Designing a minibinder against a Rhabditida peptidylprolyl isomerase

The target is a peptidylprolyl isomerase from Rhabditida: MEHKGGAPTGSDSQSKALASATAWREAVTHKIDESKCRKAETGDTIHQQYILHLEDGTFVDSSFSRNAPFIFQLNRGQVIKGMDIAMNGMCEGERRKVIIPSEYGYGDDGRPPQIPGKARLYFDITLEKLIKKDELMNDSHLTYHS

The starting binder is a 68-residue minibinder: QLYPFEKEYDFEEIKEYLKKKFPEEEVEEIIEFFKTFGPPEISQQQMEIRLEIYFEKKELKEKKKEKQ

This is the structural model for those sequences.
Amino acid sequence: MEHKGGAPTGSDSQSKALASATAWREAVTHKIDESKCRKAETGDTIHQQYILHLEDGTFVDSSFSRNAPFIFQLNRGQVIKGMDIAMNGMCEGERRKVIIPSEYGYGDDGRPPQIPGKARLYFDITLEKLIKKDELMNDSHLTYHS
Amino acid sequence: QLYPFEKEYDFEEIKEYLKKKFPEEEVEEIIEFFKTFGPPEISQQQMEIRLEIYFEKKELKEKKKEKQ
């Protein structure tokens, strides 16, 4: 039976996981106690802070430049695939550094001129605020709308 | 998808865009909802995502009222 976390299972899944495992890296840089963890799951609304660099250290983009988080719904195809994988299961308030291989990023084409083809993406990510799927109808989580 | 250096729009530009697709009353509700996520400089990608969230939130509220 499968003992590995986070990765798809089966033969096709193992092939993709092996390619991902050779390039994918992540490290928790700010941990949240398990007992306090509000965990990001499919359909939840994410308020993310991020910083993106290329492998050579070149700055690409950041939510901090805009003084506002990036907002998206997890596992709905709204962001690059690697970001859905990286944030799935994160606790609210958690920070991670993640290296996303190009097959889960912008692929062989990249996003010229800022992101070349086959680029590995070096993200610093924070799950700043989490709105669970079943909480979305409530107005109590709206901080800027008083 | 995150799109670095994509053109970003203020709320007046977004309002003009939305008026082509939605009644004026709904546009005002959408803009007020967008403001809850912070100040403007919103890409097209971020705008489309926030619209999806807005309509999902609205649908959930409508379903709750029907159950009362």

All structures and binding outcomes here are computed predictions, with nothing measured at the bench. Target residues are labelled as such, and all others belong to the binder.

The binder's opening loop lies against target Val60, Arg66, Val79 and Tyr106, and its second helix meets target His47, Ile71 and Leu142. Its third helix runs from target Phe70 and Phe72, past target Gln73 and Arg76, to target Leu136, Met137 and Asp139. Each candidate is made from, and compared with, the parent, meaning the best design so far.

With leucine in place of Phe5 and aspartate in place of Leu60, predicted affinity falls sharply. In the parent, Phe5 rests against target Val60 and Gln114, and Leu60 against target Leu136 and Met137. The candidate has no reliable pose. A charge beside those last two nonpolar side chains is plausibly costly, but neither edit is tested alone.

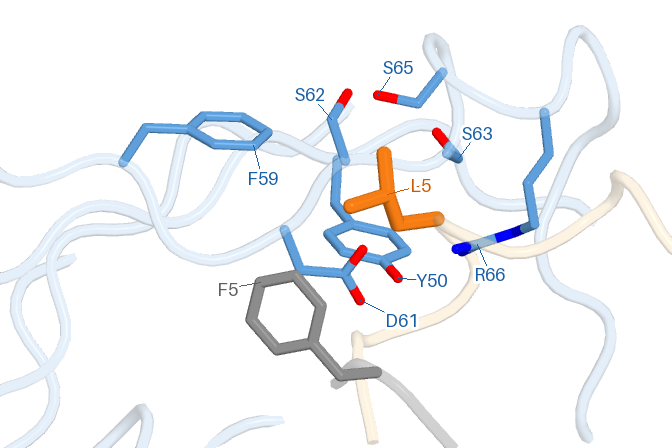
Leucine in place of Phe5, overlaid on the parent's pose near target Tyr50, Asp61 and Arg66, with the old side chain gray, the new one orange and target residues blue. Here and below, any dashes link polar atoms that lie close in one sampled model; a bond that most other predictions lack is treated as absent in the text.

The predicted change in binding for tryptophan in place of Glu56 is a large decrease. From the third helix, Glu56 forms a salt bridge with target Arg76, hydrogen bonds to target Gln73 and touches target Leu136. The new complex is uncertain, but a bulky, neutral ring cannot supply that charge pairing, which probably contributes to the loss.

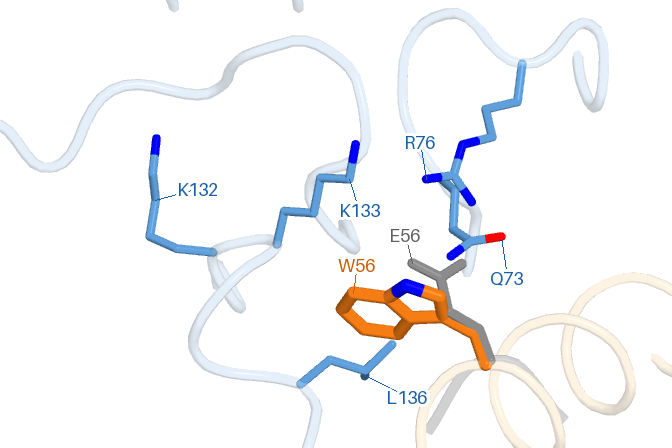
Tryptophan in place of Glu56, overlaid on the parent's pose near target Gln73, Arg76 and Leu136.

For the candidate with phenylalanine in place of Gln46 and leucine in place of Ile53, modelled affinity declines steeply. Gln46 hydrogen bonds to the backbone of target Ile71, while Ile53 fits against target Gln73 and Leu136. Phenylalanine's side chain cannot make that bond, and leucine branches differently. Either could matter, and no dependable pose settles it.

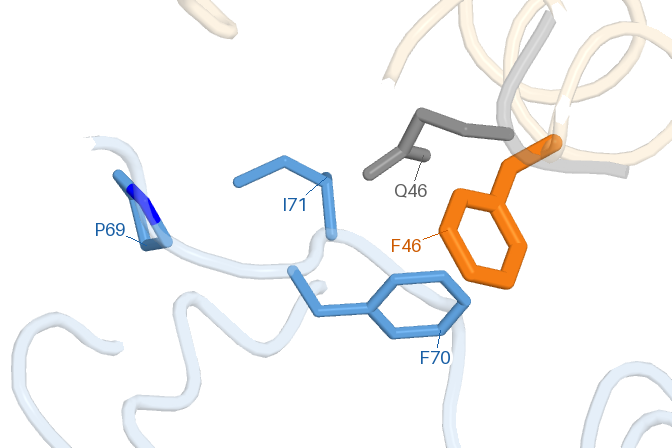
Phenylalanine in place of Gln46, overlaid on the parent's pose near target Pro69, Phe70 and Ile71.

Once it has aspartate in place of Phe5 and tyrosine in place of Glu41, the binder is predicted to bind about as before. Asp5 touches target Pro113 instead of target Val60 and Gln114, and Pro4 takes up the contact with that glutamine. Position 41 only grazes target Arg66 either way. The opening loop seems able to adjust, and the parent stays.

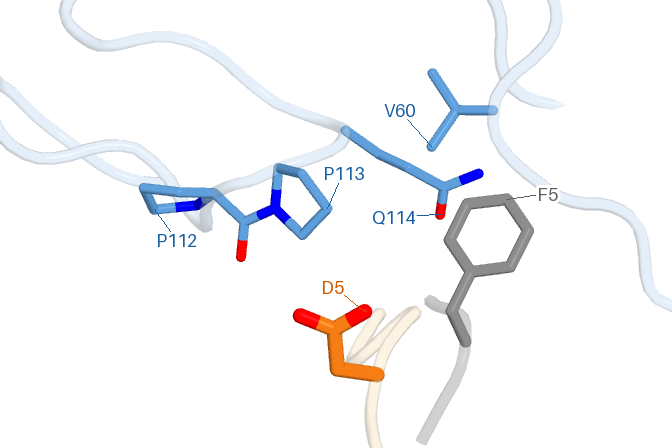
Aspartate in place of Phe5, with target Val60, Pro113 and Gln114.

With tyrosine in place of Lys57 and isoleucine in place of Leu60, computed affinity falls. Lys57 pairs with target Asp139 and hydrogen bonds to the target backbone from Leu136 to Asn138. Tyrosine hydrogen bonds to that aspartate but gives up the salt bridge and backbone bonds. Ile60 keeps leucine's partners, so the lost charge is a likely, though unisolated, cause.

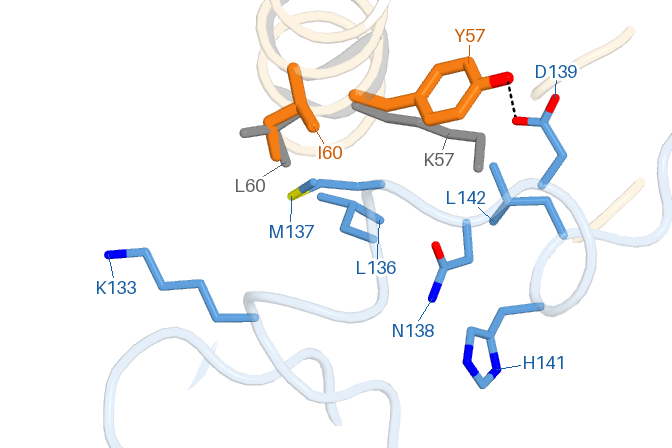
Tyrosine in place of Lys57 and isoleucine in place of Leu60, with target Leu136, Met137, Asp139 and Leu142.

The expected effect of glutamine in place of Glu8 and asparagine in place of Gly38 is a decrease in binding. Gln8 still lies against target Arg66 but, being neutral, forms no salt bridge. Asn38 loses glycine's faint contact with target Tyr144. Both the missing charge and a less flexible loop could contribute.

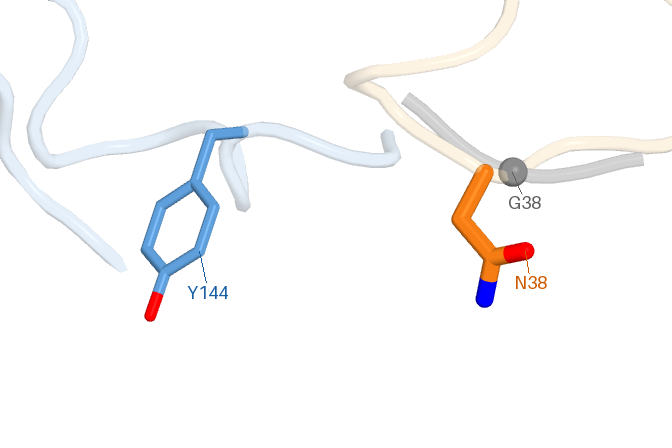
Asparagine in place of Gly38, with target Tyr144.

For phenylalanine in place of Gln46 together with proline in place of Leu60, predicted affinity declines greatly. The candidate cannot be placed with confidence. It again lacks the amide that bonds to the backbone of target Ile71, and proline may distort the third helix where it meets target Leu136 and Met137.

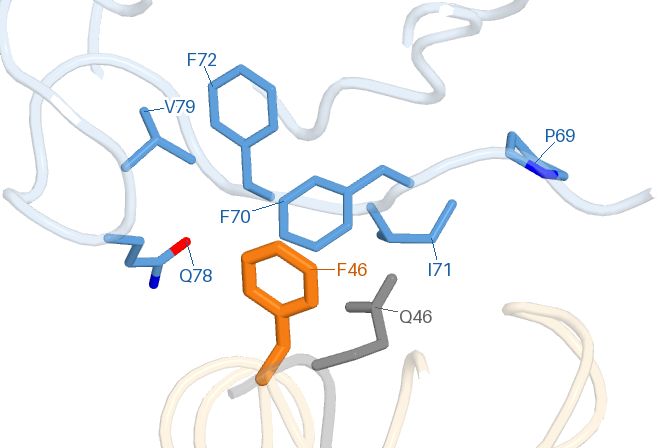
Phenylalanine in place of Gln46, overlaid on the parent's pose near target Phe70, Ile71 and Gln78.

Given alanine in place of Tyr3 and tyrosine in place of Phe37, the binder is expected to hold the target more loosely. Ala3 hardly reaches target Arg111, on which Tyr3 rests, while Tyr37 stays against target His47 and Ile71. Elsewhere, Thr36 leaves target Leu142 and Lys61 loses its salt bridge to target Asp139, so the cost may be spread widely.

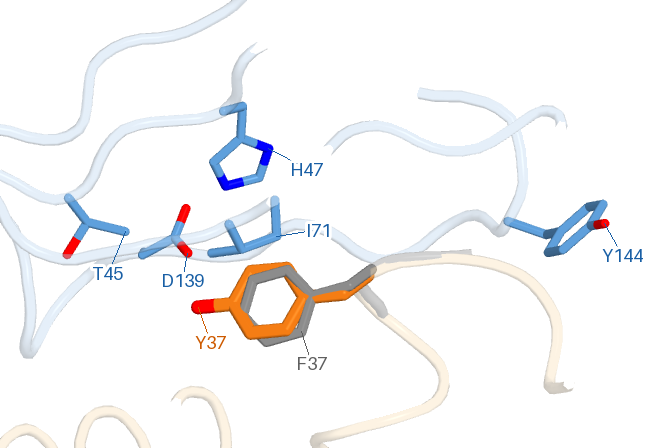
Tyrosine in place of Phe37, with target Thr45, His47 and Ile71.

With tyrosine in place of Phe22 and asparagine in place of Glu52, predicted affinity rises. Loop position 22 has no lasting target contact either way, and the shorter Asn52 gives up a hydrogen bond to target Gln78. Gln1 gains one to target Tyr50, but the contacts at the edited positions do not explain the improvement. This candidate becomes the parent.

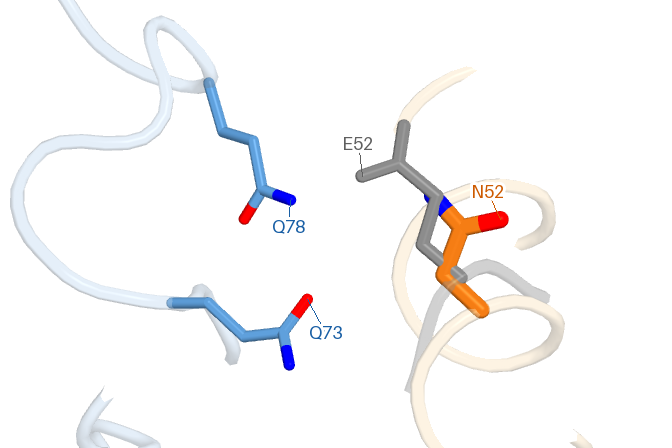
Asparagine in place of Glu52, with target Gln73 and Gln78.

The computed change in binding for lysine in place of Leu2 is an increase. Like leucine in the parent, lysine lies along target Gln78 and Val79 and bonds through its backbone to target Arg111. It adds a hydrogen bond to the backbone of target Gly77. Its long stem appears to preserve the packing while its amine reaches a new partner. The edit is carried forward.

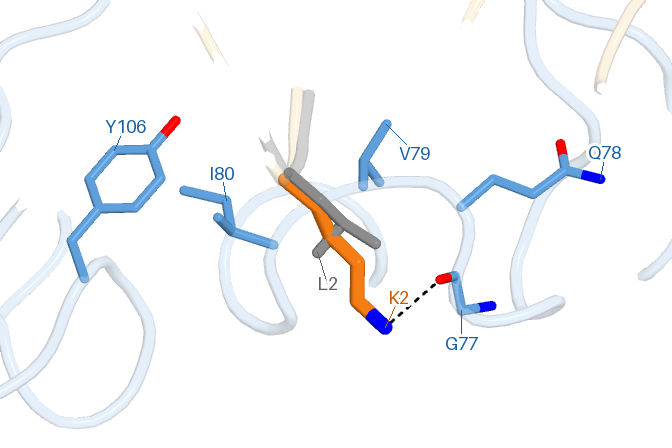
Lysine in place of Leu2, with target Gly77, Gln78 and Val79.

For the candidate with tryptophan in place of Glu8 and leucine in place of Phe33, modelled affinity drops sharply. Position 8 loses its salt bridge to target Arg66, and position 33, in the second helix, loses touch with target Leu142. Neither new residue finds a steady partner. Gln1 also leaves target Tyr50, Phe70 and Tyr106, suggesting a displaced opening loop.

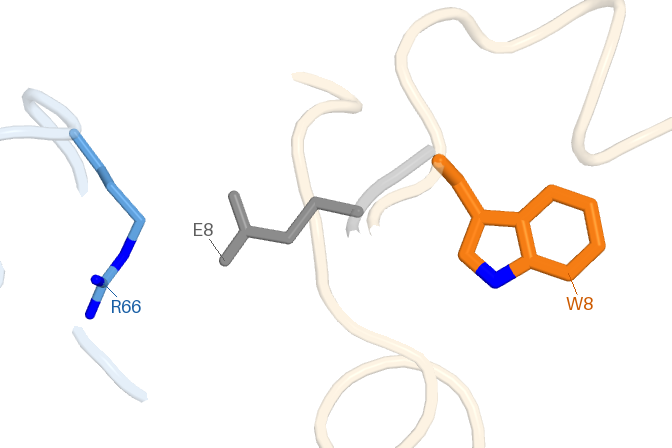
Tryptophan in place of Glu8, with target Arg66.

Once it carries aspartate in place of Gln45 and glutamate in place of Lys57, the binder is predicted to bind far more loosely. Gln45 only brushes target Phe70 and Gln78 in this parent, whereas Lys57 pairs with target Asp139. Repulsion between that aspartate and Glu57 is a reasonable inference, though the edits come together and the pose is unreliable.

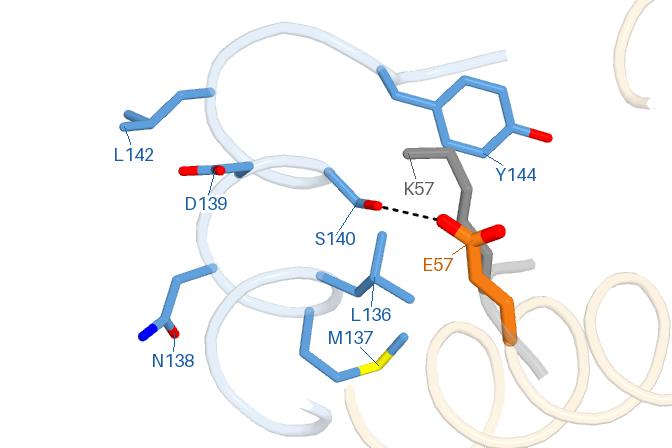
Glutamate in place of Lys57, with target Leu136, Met137 and Asp139.

With tyrosine in place of Glu8 and lysine in place of Glu56, computed affinity falls steeply. Tyr8 trades the salt bridge to target Arg66 for a hydrogen bond. Lys56 still touches target Leu136 but loses target Gln73 and Arg76. Each edit removes an acid facing a target arginine, and lysine probably adds repulsion.

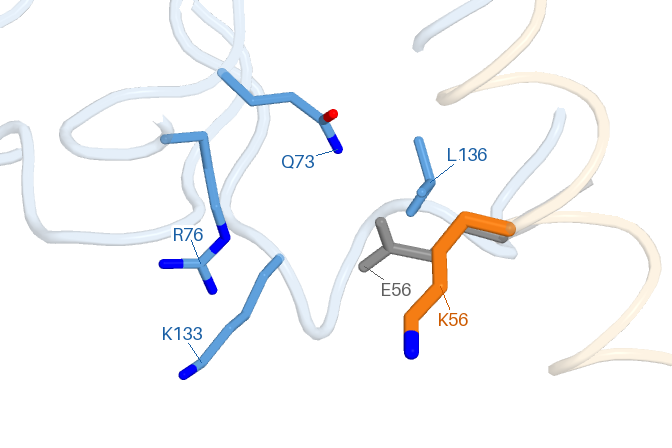
Lysine in place of Glu56, with target Gln73, Arg76 and Leu136.

The predicted effect of alanine in place of Pro39 and arginine in place of Lys57 is an increase in binding. Ala39, like proline, only skims target Ala68. Arg57 keeps the salt bridge to target Asp139 and the bond to the backbone of target Leu136. It leaves target Leu142 and lies against target Met137 instead of bonding to its backbone. Arginine's broad charged group may suit this loop, though alanine could also contribute. Both edits join the parent.

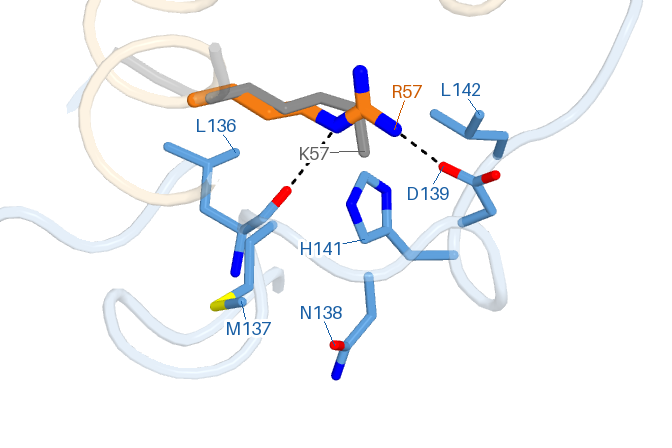
Arginine in place of Lys57, with target Leu136, Met137 and Asp139.

For aspartate in place of Gln1 together with leucine in place of Gln45, expected affinity declines greatly. Gln1 hydrogen bonds to target Tyr50, Asp61 and Tyr106 and touches target Phe70. Asp1 keeps none of this, perhaps repelled by the target's aspartate, and Lys2 loses its hydrogen bonds too. Leu45 settles against target Phe70, evidently without compensating.

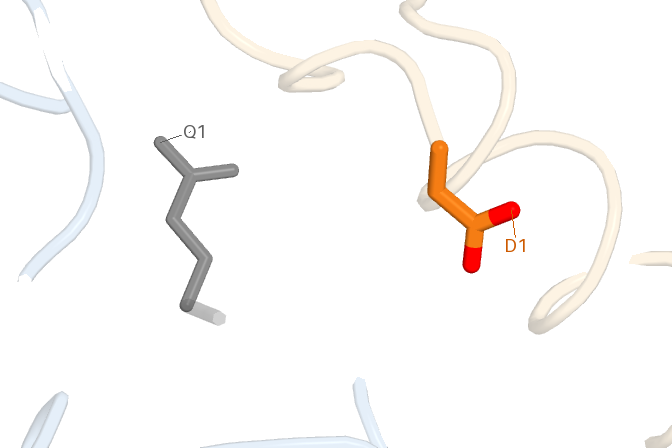
Aspartate in place of Gln1, with the parent overlaid on the new pose and no target residue near enough to draw.

Given tyrosine in place of Ile49, the binder is predicted to bind far more weakly. Ile49 projects from the third helix into a patch formed by target Phe70, Phe72 and Gln78. No trustworthy pose emerges, but this lone edit suggests that a compact hydrophobic side chain fits where a longer, hydroxyl-tipped ring does not.

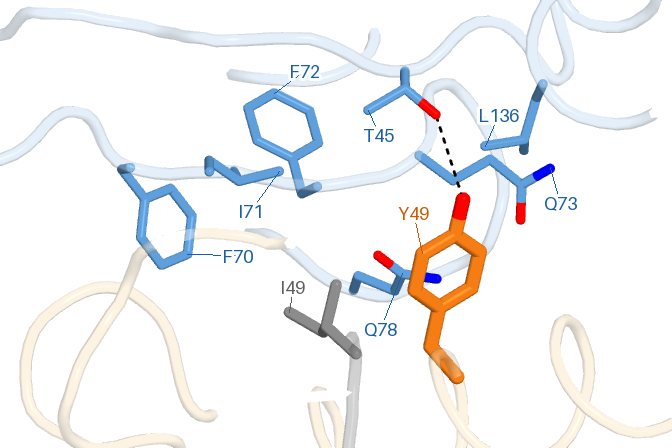
Tyrosine in place of Ile49, overlaid on the parent's pose near target Phe70, Phe72 and Gln78.

With serine in place of Arg50 and tryptophan in place of Arg57, modelled affinity falls. Ser50 loses only a glancing contact with target Ile71. Trp57 lies against target Leu136 and Leu142 and hydrogen bonds to target Asp139, with no salt bridge. This echoes Tyr57, suggesting that a neutral ring is a poor substitute for positive charge here.

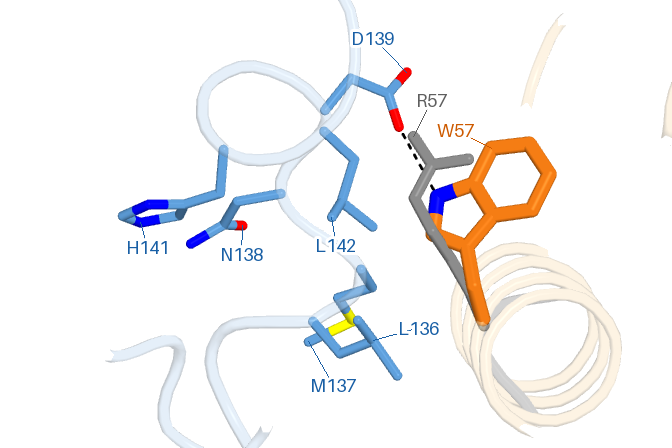
Tryptophan in place of Arg57, with target Leu136, Asp139 and Leu142.

The computed change in binding for arginine in place of Glu56 and methionine in place of Lys61 is a decrease. Arg56 keeps target Leu136 but loses target Gln73 and Arg76. Met61 keeps target Met137 but cannot pair with target Asp139. Packing survives at both positions, which points to the lost polar interactions.

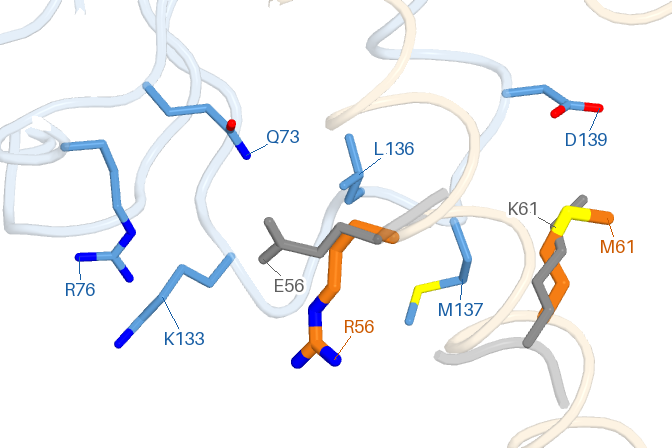
Arginine in place of Glu56 and methionine in place of Lys61, with target Gln73, Arg76, Met137 and Asp139.

For the candidate with proline in place of Lys2 and isoleucine in place of Phe37, predicted affinity declines sharply. Pro2 abandons lysine's partners for target Tyr50 and Phe70, while Gln1 moves from those rings to target Gln48, Met83 and Phe123. Ile37 retains target Ile71 but not target His47. A rerouted loop and reduced packing may both be responsible.

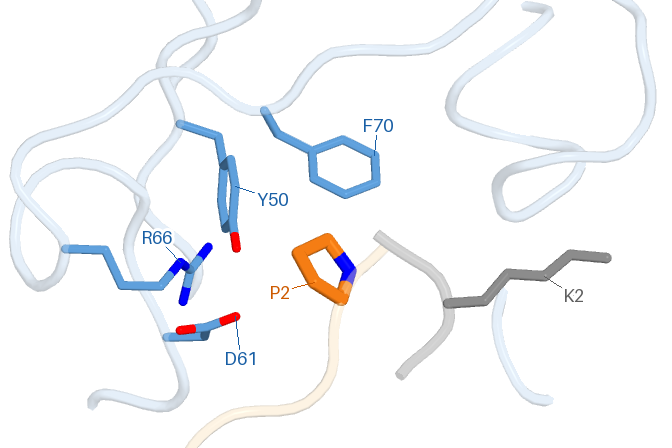
Proline in place of Lys2, with the parent overlaid on the new pose near target Tyr50, Asp61 and Phe70.

The best design overall is the last parent: QKYPFEKEYDFEEIKEYLKKKYPEEEVEEIIEFFKTFGAPEISQQQMEIRLNIYFERKELKEKKKEKQ

It carries lysine in place of Leu2, tyrosine in place of Phe22, alanine in place of Pro39, asparagine in place of Glu52 and arginine in place of Lys57. Its predicted binding is far better than the starting binder's, and its interface is modelled with confidence.

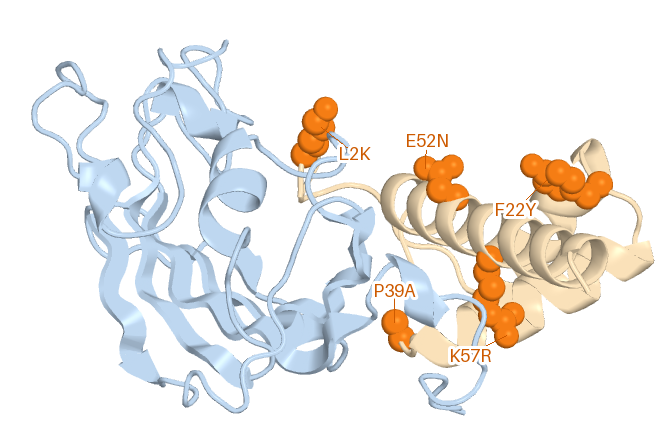
The whole final complex, with the target pale blue, the binder pale orange and side chains that differ from the start as orange spheres.

Against this target, the predictions favor matched charges: glutamate at binder positions 8 and 56, facing target Arg66 and Arg76, and positive side chains at 57 and 61, facing target Asp139. In the opening loop they favor glutamine at position 1 for its hydrogen bonds, and lysine at 2 to reach the backbone of target Gly77. Along the helices they favor compact, hydrophobic Ile49 against target Phe70 and Phe72. Paired edits, which are weaker evidence, also support keeping Phe37 against target His47, Gln46 bonded to the backbone of target Ile71, and Leu60 against target Leu136 and Met137.

The predictions disfavor neutralizing or reversing the paired charges, and aromatic rings at positions 8, 46, 49, 56 or 57. They also give reason to avoid aspartate at 1 or 60 and proline at 2 or 60, although each of these appears only alongside another edit.